The binder covers an exposed strand at the start of its target, along with the loop that follows and the face of a neighbouring helix. The target is endoribonuclease YbeY from Nitratidesulfovibrio vulgaris, and the binder is an 87-residue minibinder.

Target sequence: MSRLLVDDPCRAAWRLPIALRDISGVFAAMQCATGLEGFEVELTIADDALIAMINEEQLGCIGPTNILSFPAYGAPPDYPADGMECGTGQDAHTSLPLLGSLVLSVDTLRREAFLYGQPVQEHCLRLLAHGLGHIAGYDHGAEMEAFEEAAREAALATRTAR

Starting binder: SSENDMFVIVIERDEKGNISKVEIYLFDKNIKLIASLVIKEFGITDEDVKEIREYLDELERDNKGKLTSEEIFEKLKEKALEIVERR

The predicted pose of the binder on its target:
Amino acid sequence: MSRLLVDDPCRAAWRLPIALRDISGVFAAMQCATGLEGFEVELTIADDALIAMINEEQLGCIGPTNILSFPAYGAPPDYPADGMECGTGQDAHTSLPLLGSLVLSVDTLRREAFLYGQPVQEHCLRLLAHGLGHIAGYDHGAEMEAFEEAAREAALATRTAR
Amino acid sequence: SSENDMFVIVIERDEKGNISKVEIYLFDKNIKLIASLVIKEFGITDEDVKEIREYLDELERDNKGKLTSEEIFEKLKEKALEIVERR
Repeated sequence: MSRLLVDDPCRAAWRLPIALRDISGVFAAMQCATGLEGFEVELTIADDALIAMINEEQLGCIGPTNILSFPAYGAPPDYPADGMECGTGQDAHTSLPLLGSLVLSVDTLRREAFLYGQPVQEHCLRLLAHGLGHIAGYDHGAEMEAFEEAAREAALATRTAR
Repeated sequence: SSENDMFVIVIERDEKGNISKVEIYLFDKNIKLIASLVIKEFGITDEDVKEIREYLDELERDNKGKLTSEEIFEKLKEKALEIVERR
């Protein structure tokens, strides 16, 4: 089973263009389509002030951004599709199967959607797919583009019911 | 089958960063809500949430294929009540 942890320290989640129940389905679909079932994803909903602070503190970069990605692994994981068969124990074996953490700015998301003339829901799905690719250990280039395309297609399919 | 079901944990915080509410949802593969729990108890900590997450991992590991996601959710609910009552 997949897990999603959502933290909303700025109380900004109501400003998302997609309800939390739909975002959970988006992650489930993206992870299934990319072979990442069973991994946990952490999502922090932020405003520009919080994401700018994290961007500077963790990466030494100035200003807000749309999404930050913090992978738990340095390269794409080799876990089996149903590979929750990590060992048991009192230390590393008892850790949650975390893929990574994402921080999404609702302010930057909405500003970019406006500036680019994009539907805000579609831009949100694009950013989430991009962030998932990074925490899965992809960087840029053809492999990341293929990952993002598969993840985005799966995410959009969750929205076809209107 | 329940294997495509998804647990979602949502943490809401007050202006001081303290947890004000924890919501736990179980969705099926079609994003239909199967079950939900809301914990509004004052004093729930990040360590309490970590305990819930670790218990879920234990349940999935120890009961692989033996329990439905709804049965796992009921055990999580019992754990959450235990945590609340310890305060």

The structures and binding effects described here, however plausible, are computed rather than measured. Each design modifies the incumbent, the best binder so far, and is compared with it. Residues belong to the binder unless marked as the target's.

## Design 1

Q: What is the expected binding outcome of M6Y with D14N?

A: Probably greatly diminished binding. On the binder's first strand, M6 nestles against target S2, L4, S24 and A28, while loop residue D14 only grazes target R11. The variant cannot be placed reliably, so crowding by tyrosine is only a guess.

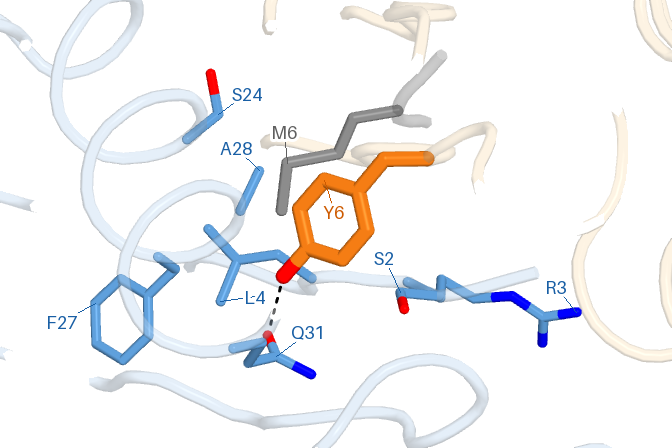
M6Y near target L4, S24 and A28, with the old side chain gray, the new one orange and target residues blue. Each close-up shows one of several predicted models, with close polar atoms joined by dashes; the text counts only contacts that most of the models share.

## Design 2

Q: Suppose D14Q and D57N are present. Is this a poorer binder?

A: Yes, a far poorer one is predicted. D57, on the first helix, forms a salt bridge with target R3 and touches target L96. The variant sits differently, with neither new residue in steady contact. Losing the charge may contribute.

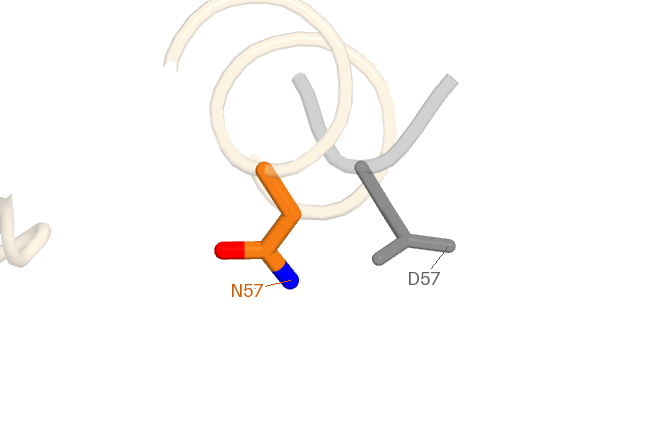
D57N, with the old binder laid onto the new pose and no target residue near enough to draw.

## Design 3

Q: How would you characterise the impact of I11M and R53D on the bound state?

A: The modelled bound state is destabilised. Strand residue 11 still meets target L5 and D7 but loses its backbone hydrogen bond to target D8. Helix residue R53 pairs with target E40 and E42; aspartate pairs with target R3 instead and brings a presumably repulsive charge near target E40.

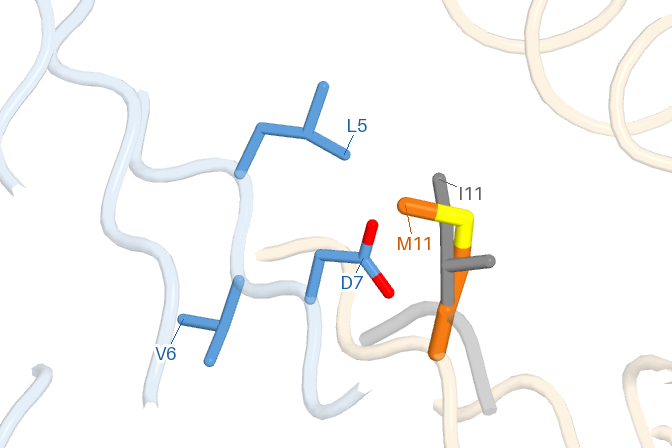
I11M beside target L5, V6 and D7.

## Design 4

Q: Is the variant with N4K and R53N worse at binding than the incumbent?

A: Yes, it is predicted to be worse. Loop residue K4 gains a salt bridge to target E37, and N53 hydrogen-bonds to target R3, but the bridges to target E40 and E42 disappear. Both replacements of R53 lose these, suggesting that its positive charge matters.

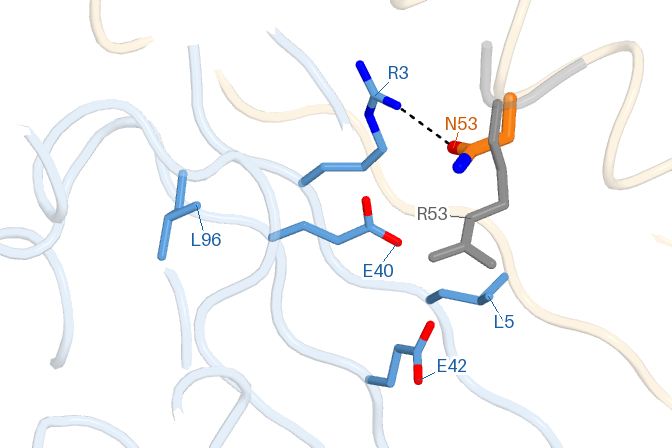
R53N among target R3, L5, E40 and E42.

## Design 5

Q: What should we expect from I9Q with E15Q?

A: Much weaker predicted binding, with no dependable placement. Strand residue I9 lies against target L5 and makes backbone bonds to target L4 and V6, while loop residue E15 pairs with target R11. Glutamine makes the first polar and the second neutral, and either could hurt.

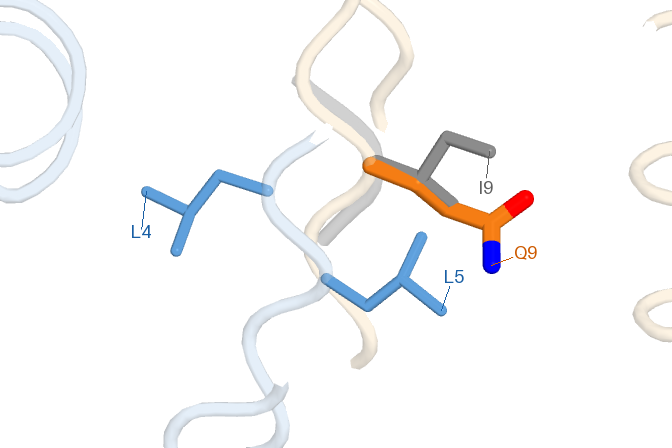
I9Q beside target L4 and L5.

## Design 6

Q: With R13L and E15Q, would the binder become poorer?

A: Yes, far poorer in the prediction, and its position becomes uncertain. Strand residue R13 ordinarily pairs with target D7 and leans on target P9. Removing its charge together with that of E15 plausibly releases this end of the interface.

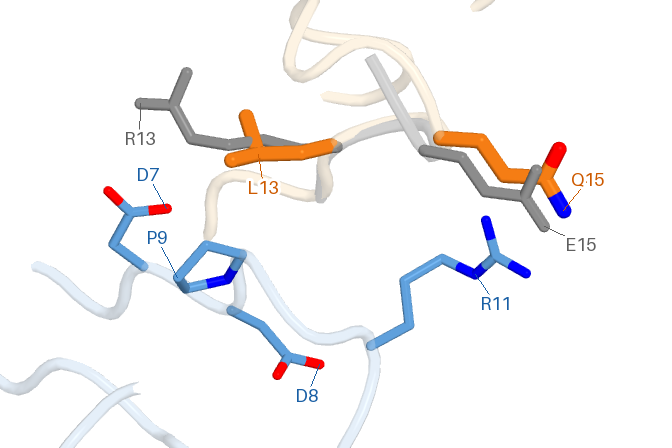
R13L and E15Q laid onto the earlier pose, near target D7, P9 and R11.

## Design 7

Q: How do S2L and R61K affect the bound state?

A: The computed complex is strongly destabilised. Neither original residue has much contact. Loop residue L2 now reaches target A28, and helix residue K61 brushes target H93 and T94. The cost may be indirect, since M6, F27 and R53 lose contacts with target S24, R21 and R3, respectively.

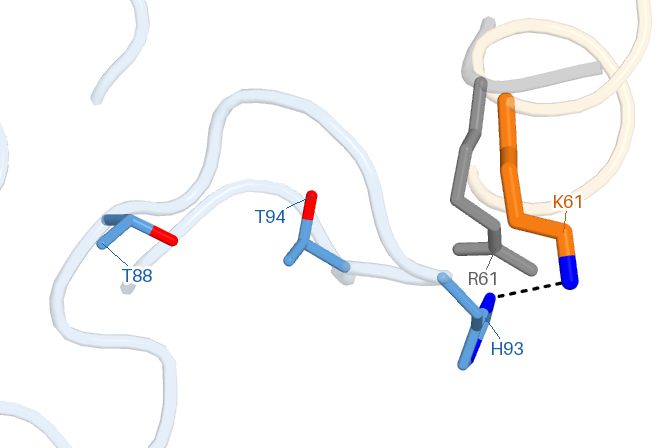
R61K near target T88, H93 and T94.

## Design 8

Q: Does a variant with I9L and E15S bind worse than the incumbent?

A: Yes, it is predicted to be much worse, and no trustworthy arrangement emerges. Leucine remains hydrophobic but favors strands less than isoleucine, and serine cannot form the salt bridge to target R11. Their effects cannot be separated.

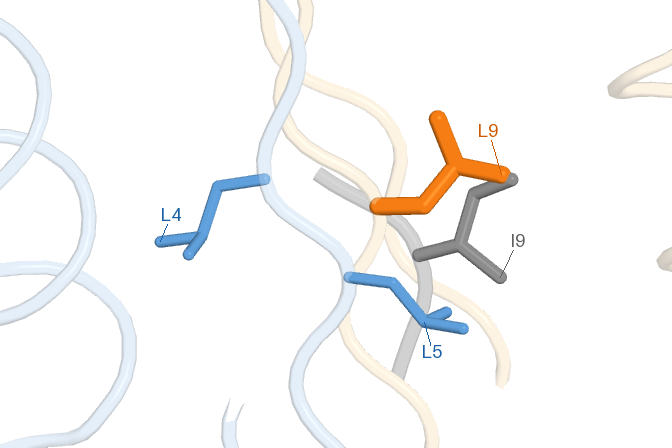
I9L beside target L4 and L5.

## Design 9

Q: What is the expected binding outcome of D57S with K64P?

A: Probably improved binding, and both replacements enter the incumbent. S57 trades the salt bridge to target R3 for a hydrogen bond, while loop residue 64 gives up its bridge to target E85. These contacts do not explain the gain, though proline may stiffen the loop. Evidently a charge at 57 is not indispensable.

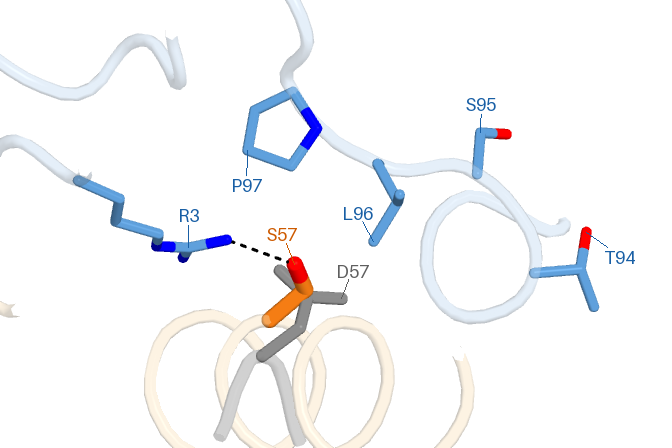
D57S near target R3, S95 and L96.

## Design 10

Q: Suppose we add I11V and E15S. Is the binder poorer?

A: Yes, it is predicted to be. Valine makes backbone bonds to target V6 and D8, but lacks isoleucine's side-chain contact with target L5 and D7. Serine lets go of target R11. Both shorter side chains seem to fall short of useful partners.

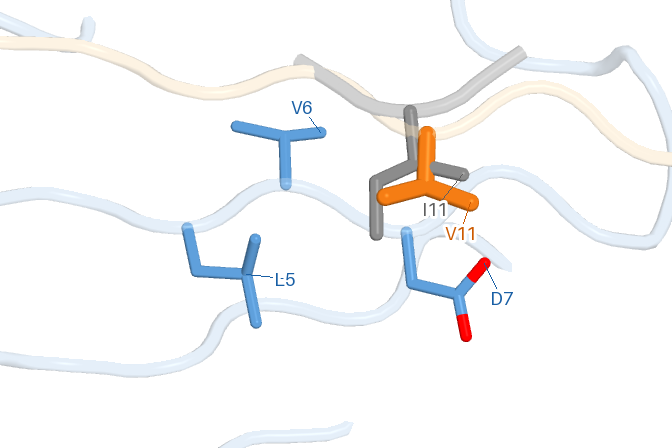
I11V beside target L5, V6 and D7.

## Design 11

Q: What do V10I and L56F do to the bound state?

A: They greatly destabilise it in the model, leaving no reliable placement. Strand residue V10 rests against target V6, and helix residue L56 against target R3. Both replacements add bulk where there may be little room.

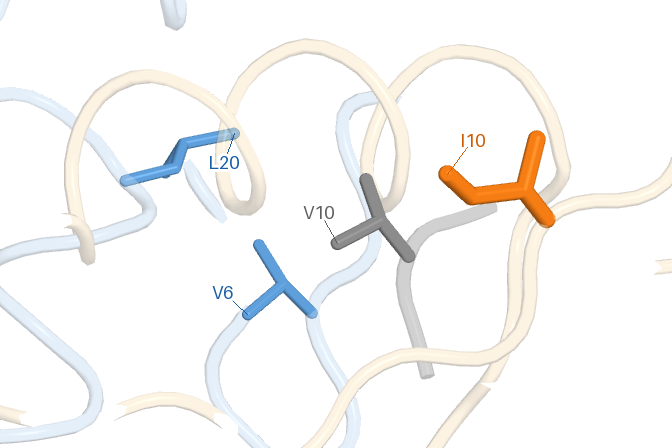
V10I laid onto the earlier pose, near target V6 and L20.

## Design 12

Q: Is the variant with I31G and E60I worse at binding than the incumbent?

A: No, it is predicted to be better and becomes the incumbent. Glycine in the loop gives up packing against target R21 and G25 and merely skims the helix. Helix residue 60 exchanges its salt bridge with target R3 for hydrophobic contact with target L96. E3 gains backbone bonding to target M1, and M6 gains target Q31 while losing target L4. Longer strand pairing may help, but neither replacement earns sole credit.

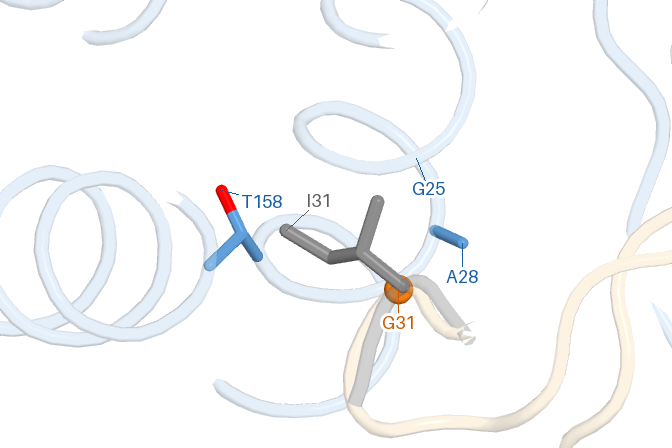
I31G near target G25, A28 and T158, with the old binder laid onto the new pose.

## Design 13

Q: What binding outcome is expected from M6F with R61Y?

A: Probably much weaker binding. F6 keeps methionine's neighbours and adds target L4, while Y61 leaves target H93 and hydrogen-bonds to the backbone of target S95. These contacts hardly explain the drop. The rings may disturb the wider fit, since N4, R13 and L33 each lose a contact.

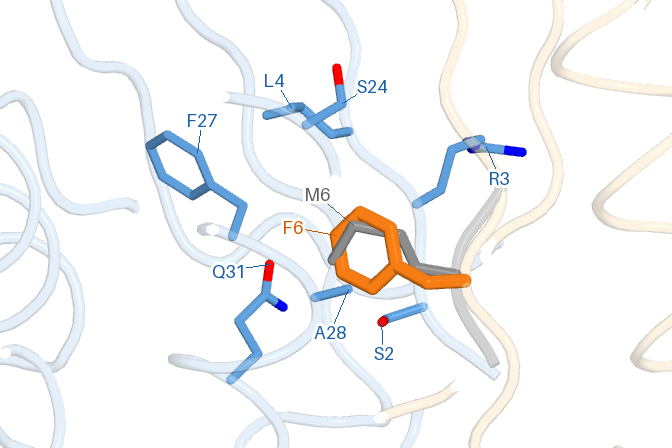
M6F among target L4, F27, A28 and Q31.

## Design 14

Q: Would D14R and Y25L make this a poorer binder?

A: Yes, a far poorer one in the model, without a settled position. Y25, on the second strand, lies against target R21, and leucine lacks its aromatic face. Arginine at 14 might also repel target R11.

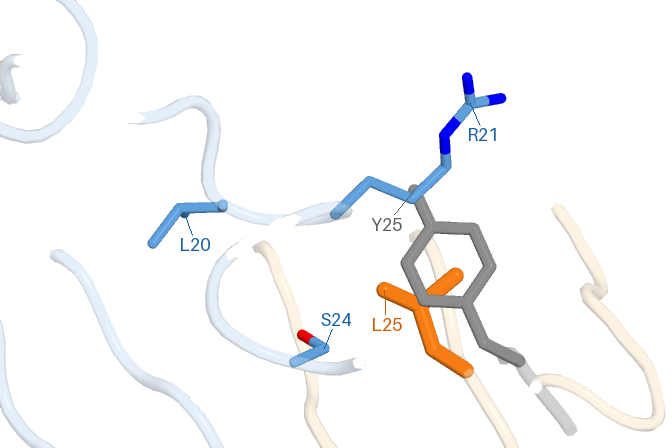
Y25L laid onto the earlier pose, near target L20, R21 and S24.

## Design 15

Q: How would you characterise the impact of F27M and S57D?

A: The modelled bound state is stabilised, and both replacements are kept. On the second strand, methionine meets target R21, S24 and G25 just as phenylalanine does, perhaps more adaptably. Aspartate returns at 57 and restores the salt bridge to target R3. Either could supply the gain.

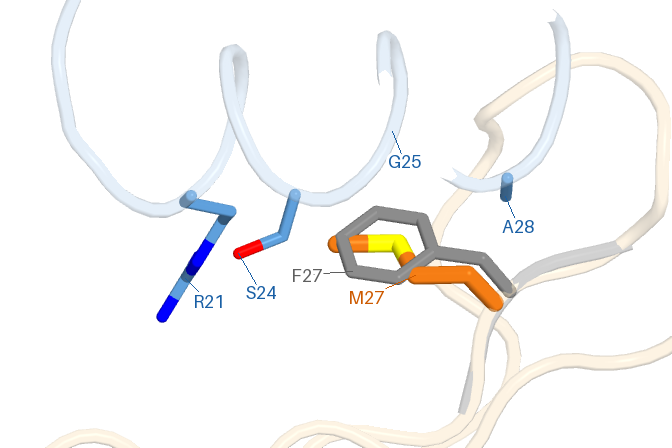
F27M against target R21, S24 and G25.

## Design 16

Q: Do M6L and R13N leave binding worse than the incumbent's?

A: Yes, predicted binding is far worse. Branched leucine misses target Q31, which methionine reaches. Asparagine loses the salt bridge to target D7 and the firm contacts with target P9 and R11, so both ends of the strand probably suffer.

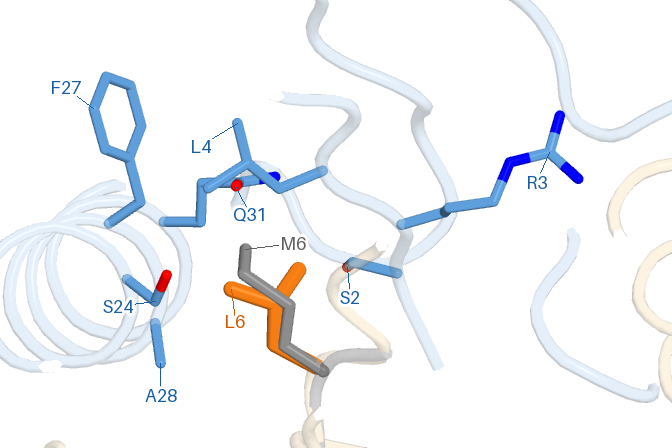
M6L among target L4, F27, A28 and Q31.

## Design 17

Q: What is the expected outcome of M6Y with M27Y?

A: Probably greatly diminished binding. Y6 hydrogen-bonds to target Q31, and Y27 to the backbone of target R21. However, N4, I11 and R13 lose contacts with target C32, D7 and R11, respectively, suggesting that the rings nudge the strand out of its best fit.

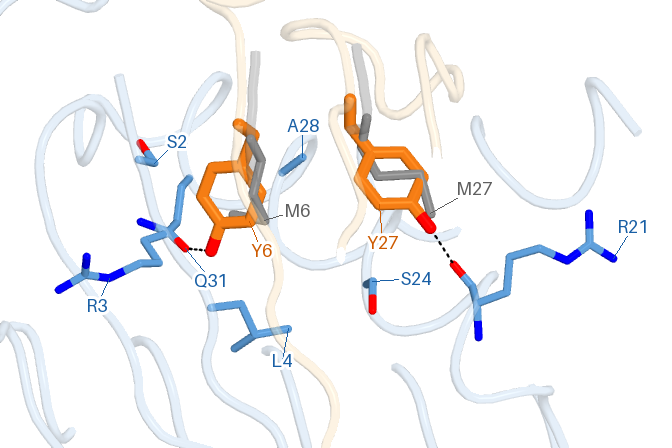
M6Y and M27Y near target L4, R21, S24 and Q31.

## Design 18

Q: Suppose M6Y comes with D57I. Is the binder poorer?

A: Yes, it is predicted to be much poorer. Y6 leaves the target's strand for target S24, G25 and A28 on the helix, and E3 and D5 lose their backbone pairing. I57 touches target R3 but cannot match its charge. Again, a ring at 6 appears hard to accommodate.

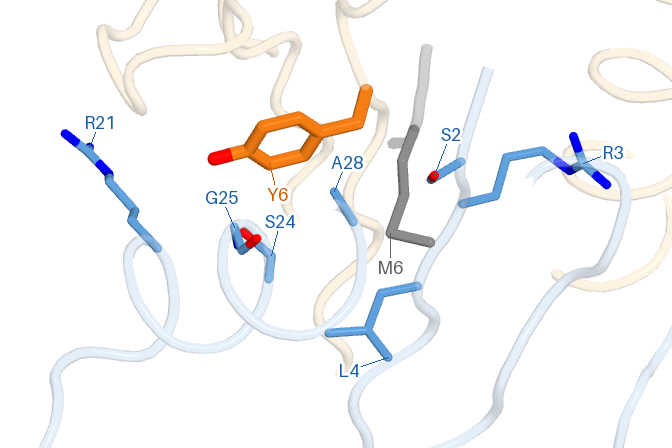
M6Y near target S24, G25 and A28.

## What the target wants

The best binder is design 15, predicted to bind far better than the start. It carries F27M, I31G, E60I and K64P.

Final binder: SSENDMFVIVIERDEKGNISKVEIYLMDKNGKLIASLVIKEFGITDEDVKEIREYLDELIRDNPGKLTSEEIFEKLKEKALEIVERR

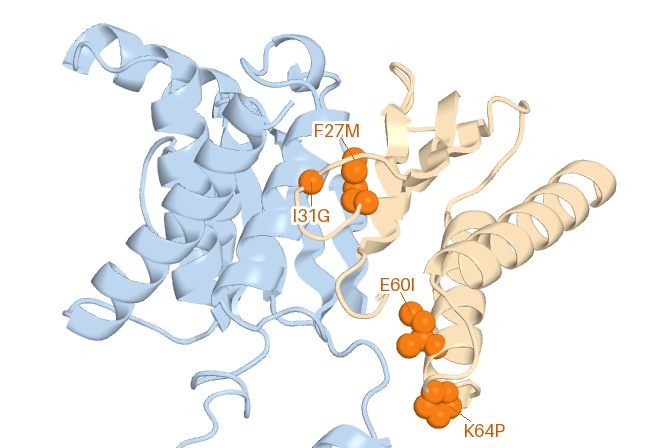
The final complex, with the target pale blue, the binder pale orange and side chains that differ from the start as orange spheres.

The predictions favor backbone pairing along the target's edge from M1 to D8, supported by flexible M6 and hydrophobic, β-branched I9, V10 and I11. Around this strand they favor complementary charges: R13 for target D7, E15 for target R11, and R53 for target E40 and E42. D57 suits target R3, although serine is also accommodated. Y25 and M27 cover the target's helix, I60 meets target L96, and the loops accept G31 and P64.

The predictions argue against aromatic rings or leucine at 6, extra bulk at 10 and 56, and removing the charges at 13, 15 or 53. Because the replacements come in pairs, each preference remains an inference, firmest where several designs agree.